The target is a lipid/polyisoprenoid-binding YceI-like domain-containing protein from a Bacteroidales bacterium.

Target sequence: MKIKKIRNILTAVFLVTFCMAASGQSPVLIKKESQVSIRGTSNLHDWQEAAEEFSIDMKLSTDGASVPVIDMVLFKCKAASITSDNSIMTNKTHNALNVEKHPEIHFSSAKQSAFKVSDGKFSSTISGELTINGITKQVTVPVDGHIAGGKLHIKGEKPVRMSDYQVKAPTALLGTLKTGDDVTVSFELSFELPPDNAIFSALNK

Starting minibinder sequence: SPSRGRRPGETPEERRRRRRVAEDFFRELPKRLRRIARLLASGLSEEDRREIRRLLAELAEELTLFYILFVLN

Modelled complex:
């Protein structure tokens, strides 16, 4: 057998082995079916704002034993896209978030997160770094999800204290309307999955 | 019970909170007007003129917000 044939065979084996060892899937965010909102309090009423521009990159895989894992999650949000139904309060939010100097709020997962699967539903707690106003903190984000109609549905809530990120809770009406320091970020996300996804089969078990 | 400017569906506690915020706002508003008047009386330095313009713009915004929150809502 010629050296050229052996080299070609070894190259093909290496390529196949590499592809099989690098198995993973990247669900595609369905932005139209996804929402990220922020809820809070004040001495007048509860309030809510929405993040209008965000992206989520997520990689899923199995560890070869059919246990699904979250390899990576990267959430990015334009801080200036956080709005309310009131432009005056929207501007106060943007000033509090220092959007001109720190235009991006982001979360980056720190490690793989295993799923707990029961009854066609799954849950996980994702550890990572959350950056707001240029301040980075280690946090955990509990998520719940299920698969329906070839889509991955994920939801959760994350309590956030604005003062932990050196964000002063906004005031209005000459300081007489005061918002609470504690807010809750809520998300309901939908992702497309390919029909022949091995992760899809593992999550359906 | 007779109507006393009550908003439909408003609880007594919601009405009290709204009243307190409105009362506090109108307590603060004259203080800001008096500060502007003091700056006007102090000889109108370039710094004072800039601060007066800022304070007036803020008052216009806050009065607009009060109208949105208490008259339209």

All structures and binding effects described here are computed, not measured.

## Mutant 1: E28D, E62R

Binder E28, on helix 1, rests against target L174 and T176. Binder E62, on helix 2, forms a salt bridge with target K92, touches A172, and hydrogen-bonds to the backbone of loop residues L173 and L174. Predicted affinity falls sharply, and no reliable complex emerges. Arginine probably repels target K92 and cannot accept those hydrogen bonds, though E28D may contribute.

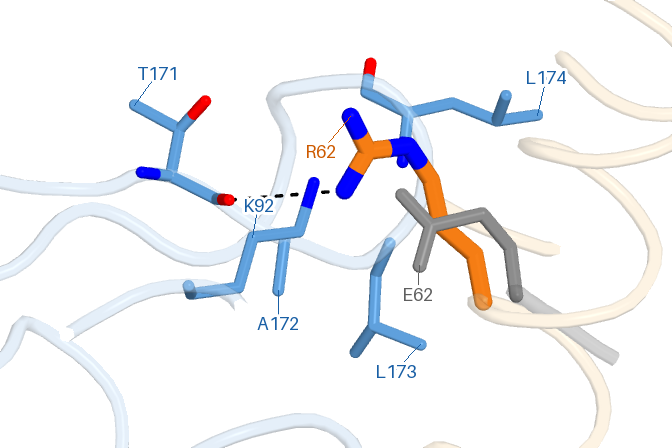
E62R beside target K92, T171, A172, L173 and L174, with the old side chain gray, the new one orange and target residues blue. In every panel, a dashed line is a polar contact in that particular model; a bond that most other predictions lack is treated as absent in the text.

## Mutant 2: E62L, L65F

Leucine replaces the binder carboxylate that engages target K92 and the loop backbone. Phenylalanine replaces helix 2's L65, which contacts target I88, M89 and L173. Predicted binding is greatly reduced from the starting design, with no dependable placement. Lost hydrogen bonds or crowding by the ring could explain this.

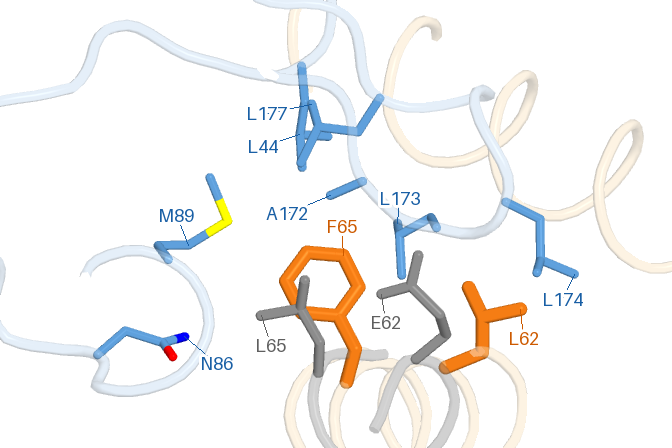
E62L and L65F overlaid on the earlier pose, near target M89, A172, L173 and L174.

## Mutant 3: R17H, E28A

On binder helix 1, R17 grazes target N43 and L44, while E28 meets target L174 and T176. Predicted affinity is lower than at the start. H17 brushes only target N43, A28 keeps only target L174, and binder L59 loses its L174 contact. Thinner packing around that loop may be the cost.

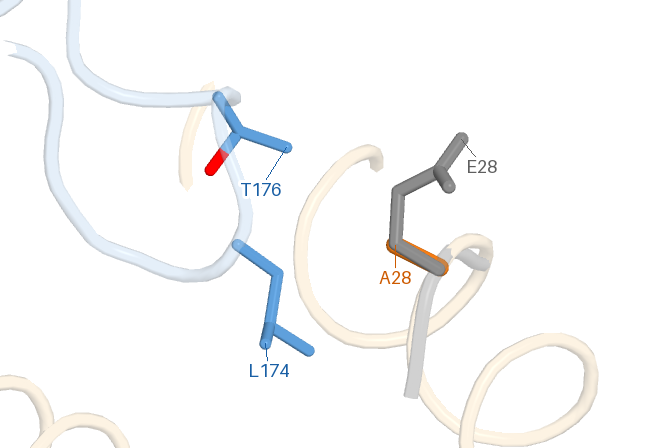
E28A with target L174 and T176.

## Mutant 4: E28D, L65V

Both substitutions shorten binder side chains: E28 against target L174 and T176, and L65 against target I88, M89 and L173. Predicted affinity falls far below the starting level, and the bound arrangement is uncertain. Both positions keep their chemical character, so reach or shape probably matters.

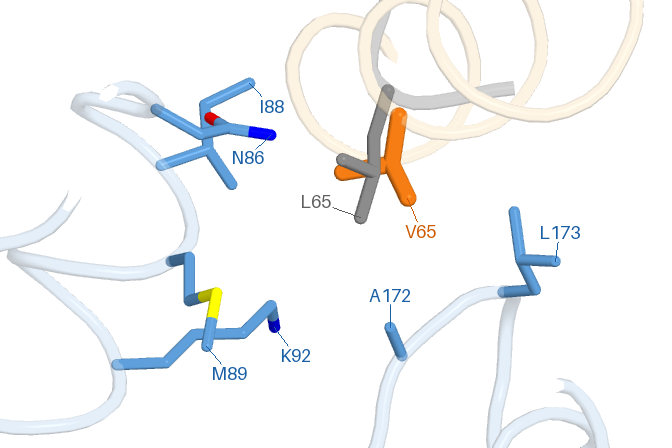
L65V among target N86, I88, M89, K92, A172 and L173.

## Mutant 5: F25I, L65V

Binder F25, on helix 1, covers target L173 and L174, while binder L65 joins target L173 to helical I88 and M89. The modelled interface deteriorates badly from the start, leaving no trustworthy pose. Smaller, beta-branched residues may cover this hydrophobic surface poorly and weaken the binder's helices.

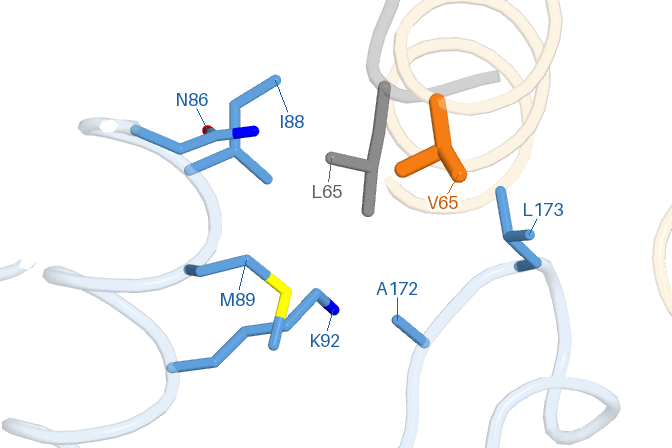
L65V superimposed on the earlier pose, near target I88, M89 and L173.

## Mutant 6: R17E, F66L

The charge reverses at binder R17, which skims target N43 and L44. On helix 2, F66 gives up the ring that meets target L173. Predicted affinity is much lower than at the start. With no reliable complex, the effect of the charge cannot be separated from that of the missing ring.

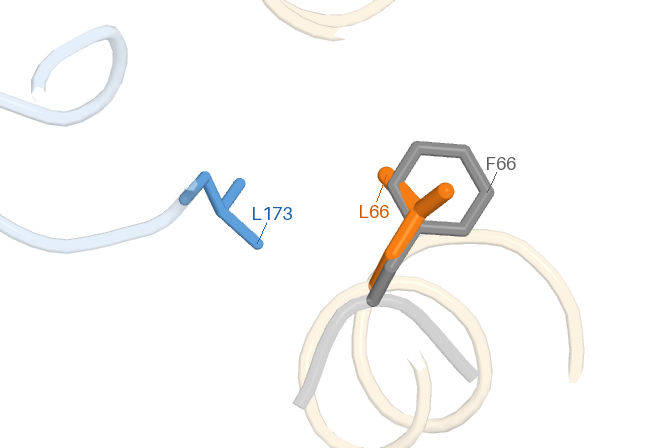
F66L next to target L173.

## Mutant 7: L65V, L69V

Binder L65 contacts target I88, M89 and L173. One turn along, L69 only brushes target L44, H45, L173 and L177. Predicted binding is reduced relative to the start. V65 loses target M89, and V69 grazes only target L44. Binder E61 gains target I88, but binder V21 and F70 lose target N43 and L44, respectively. Valine seems too short to fill this stretch.

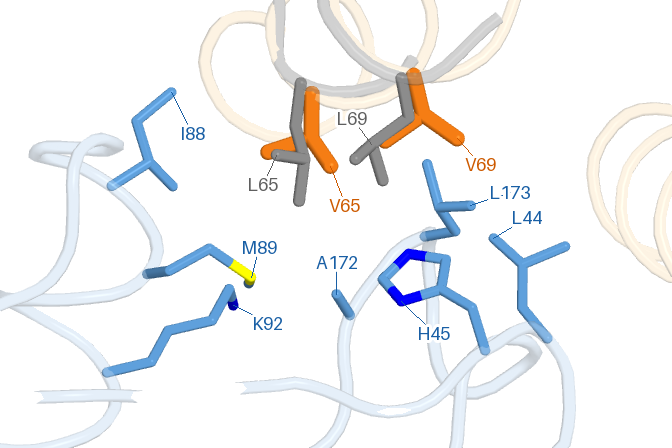
L65V and L69V facing target L44, H45, I88, M89 and L173.

## Mutant 8: F25Q, R32T

Binder F25 lies against target L173 and L174, and R32, farther along helix 1, just reaches target L174. Against the start, predicted affinity falls steeply, and the binder has no convincing placement. Polar glutamine is probably a poor partner for the target's leucines, although R32T may share the blame.

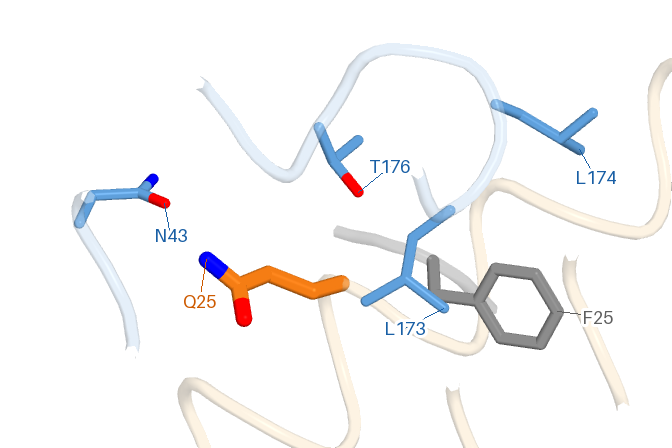
F25Q with target N43, L173, L174 and T176.

## Mutant 9: R17Y, F70Y

Tyrosines replace binder R17, loosely beside target N43 and L44, and helix 2's F70, which presses on target L44. Predicted binding is strongly reduced from the start, and the pose is unresolved. Extra bulk or a poorly satisfied hydroxyl near that leucine might be responsible.

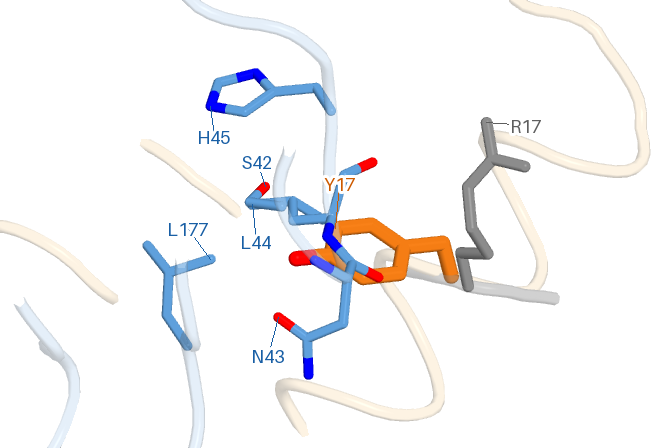
R17Y laid onto the earlier pose, near target S42, N43, L44, H45 and L177.

## Mutant 10: R17E, F70S

The same binder positions flanking target L44 now take an acid and a small polar residue. Predicted affinity is far lower than the starting design's, with no credible bound model. Serine likely removes hydrophobic cover from that leucine, and the charge reversal may add a penalty.

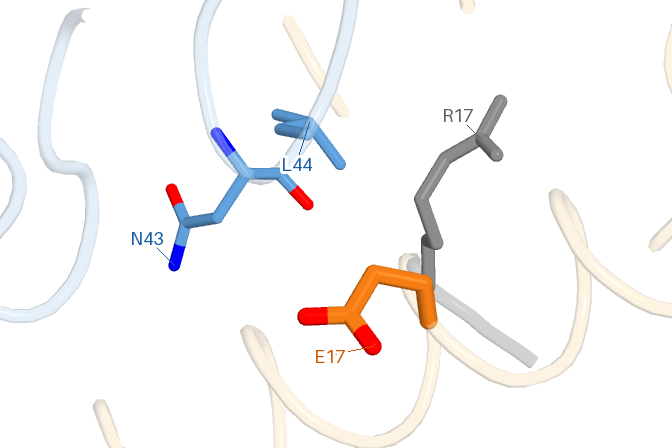
R17E beside target N43 and L44.

## Mutant 11: F25Y, E28F

Binder F25, against target L173 and L174, gains a hydroxyl. Binder E28, against target L174 and T176, becomes aromatic. The modelled interface deteriorates relative to the start. Y25 retains both leucine contacts and binder E61 gains target I88, but binder F28 and L59 both lose target L174. The ring at position 28 may fit that loop poorly.

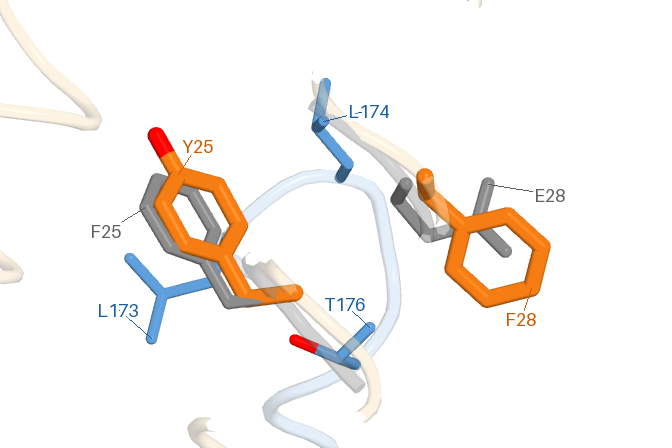
F25Y and E28F with target L173, L174 and T176.

## Mutant 12: A22G, R27P

Neither A22 nor R27, on binder helix 1, touches the target consistently. Predicted affinity falls below the starting level. The new residues also lack steady contacts, and binder L59 loses target L174. Direct contacts explain little here; glycine and proline probably destabilize the helix that presents binder F25.

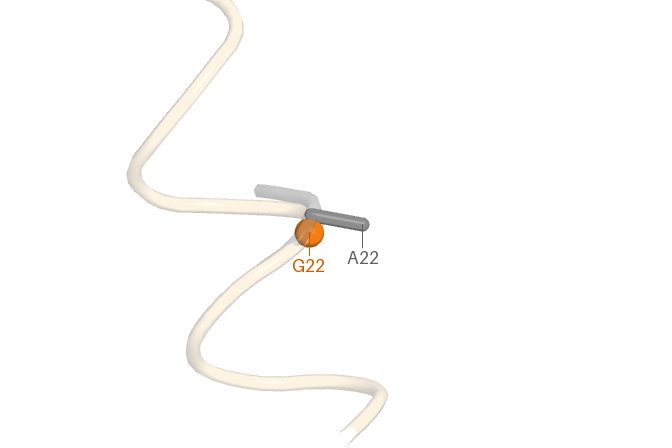
A22G, with no target residue near enough to draw.

## Mutant 13: D24T, R32K

On binder helix 1, D24 sits against target T176 and R32 lightly touches target L174. Compared with the start, predicted binding is reduced. T24 keeps target T176 and K32 settles against target L174, which binder L59 leaves. This exchange of contacts does not clearly explain the decline.

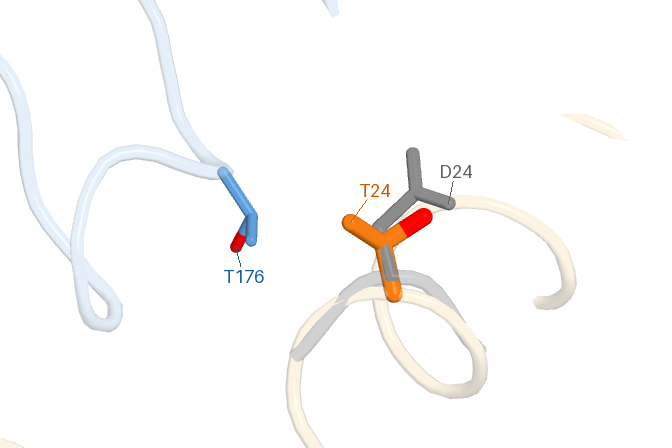
D24T beside target T176.

## Mutant 14: V21M, E61Y

Binder V21, on helix 1, nestles against target N43 and L44, while E61, on helix 2, skims target I88. Predicted affinity is much lower, and the starting sequence remains the best design so far. No pose is dependable enough to inspect, but either larger side chain might crowd the interface.

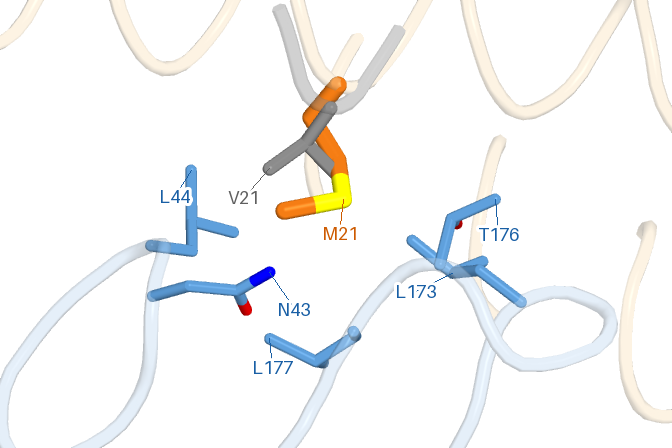
V21M among target N43, L44, L173, T176 and L177.

## Mutant 15: V21I, E62D

Binder V21, against target N43 and L44, grows by a carbon. Binder E62, which engages target K92, A172, L173 and L174, shrinks by one. Predicted affinity rises, and this becomes the best design so far. Both residues keep their partners, including D62's salt bridge and backbone hydrogen bonds, so the contacts do not explain the gain. A snugger fit with the same chemistry is plausible, but neither substitution can be credited alone.

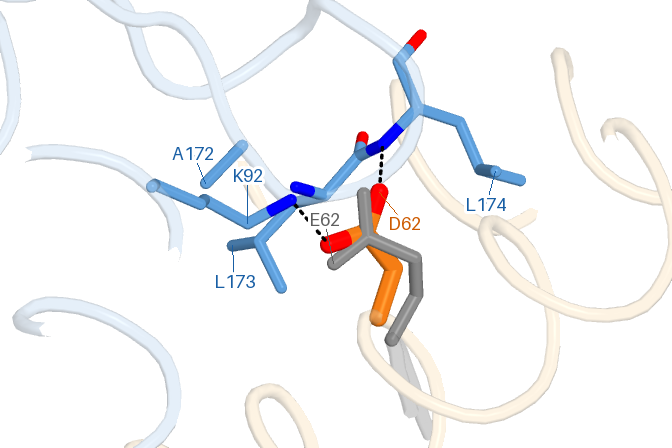
E62D with target K92, A172, L173 and L174.

## Mutant 16: E46P, L69F

With V21I and E62D carried forward, binder helix 2 changes at E46, which has no steady target contact, and L69, which grazes target L44, H45, L173 and L177. Predicted binding is improved over mutant 15, and both substitutions are kept. F69 packs against target L44, H45 and L177, and binder E61 gains target I88. Binder D62 loses target A172 and the K92 salt bridge, while binder L65 loses target L173. The ring likely fills space that leucine leaves open, though P46 may contribute.

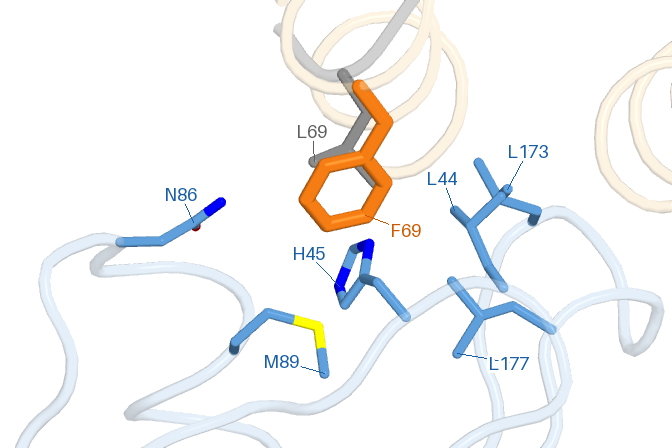
L69F among target L44, H45, N86, M89, L173 and L177.

## The resulting design

Mutant 16 is the best overall. It carries V21I, E46P, E62D and L69F, with a confidently modelled interface and far higher predicted affinity than the start.

Final sequence: SPSRGRRPGETPEERRRRRRIAEDFFRELPKRLRRIARLLASGLSPEDRREIRRLLAELAEDLTLFYIFFVLN

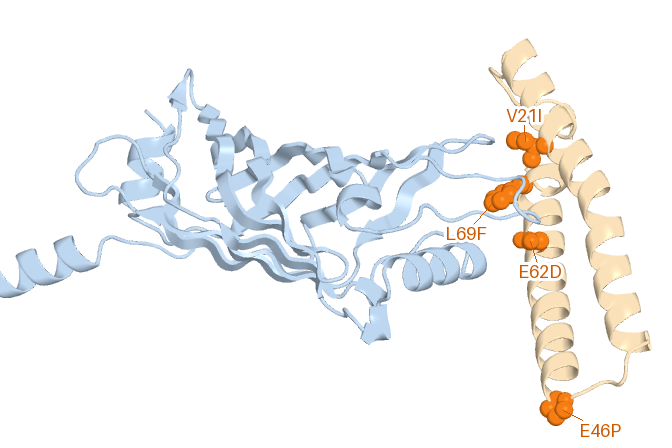
The whole final complex, with the target pale blue, the binder pale orange and side chains that differ from the start as orange spheres.

## What this target wants

The predictions favor a largely hydrophobic face across two helices. Every mutant pairs two substitutions, so preferences at single positions are inferences.

Around target L173 and L174, they favor binder F25, supported by E28, L29, R32 and L59, with binder D24 against target T176. Binder position 62 appears to need a carboxylate for the loop backbone. Those hydrogen bonds persist in the best design, whereas the salt bridge to target K92 seems dispensable.

Around target L44, the favored binder residues are R18, branched I21 and aromatic F69 and F70, with F69 also reaching target H45 and L177. On the target helix, binder L65 covers I88 and M89, aided at I88 by binder E61 and T64.

The predictions disfavor designs that remove the binder's acid at 62, replace F25, E28 or L65, shrink 69, make 70 more polar, or put glycine and proline within helix 1.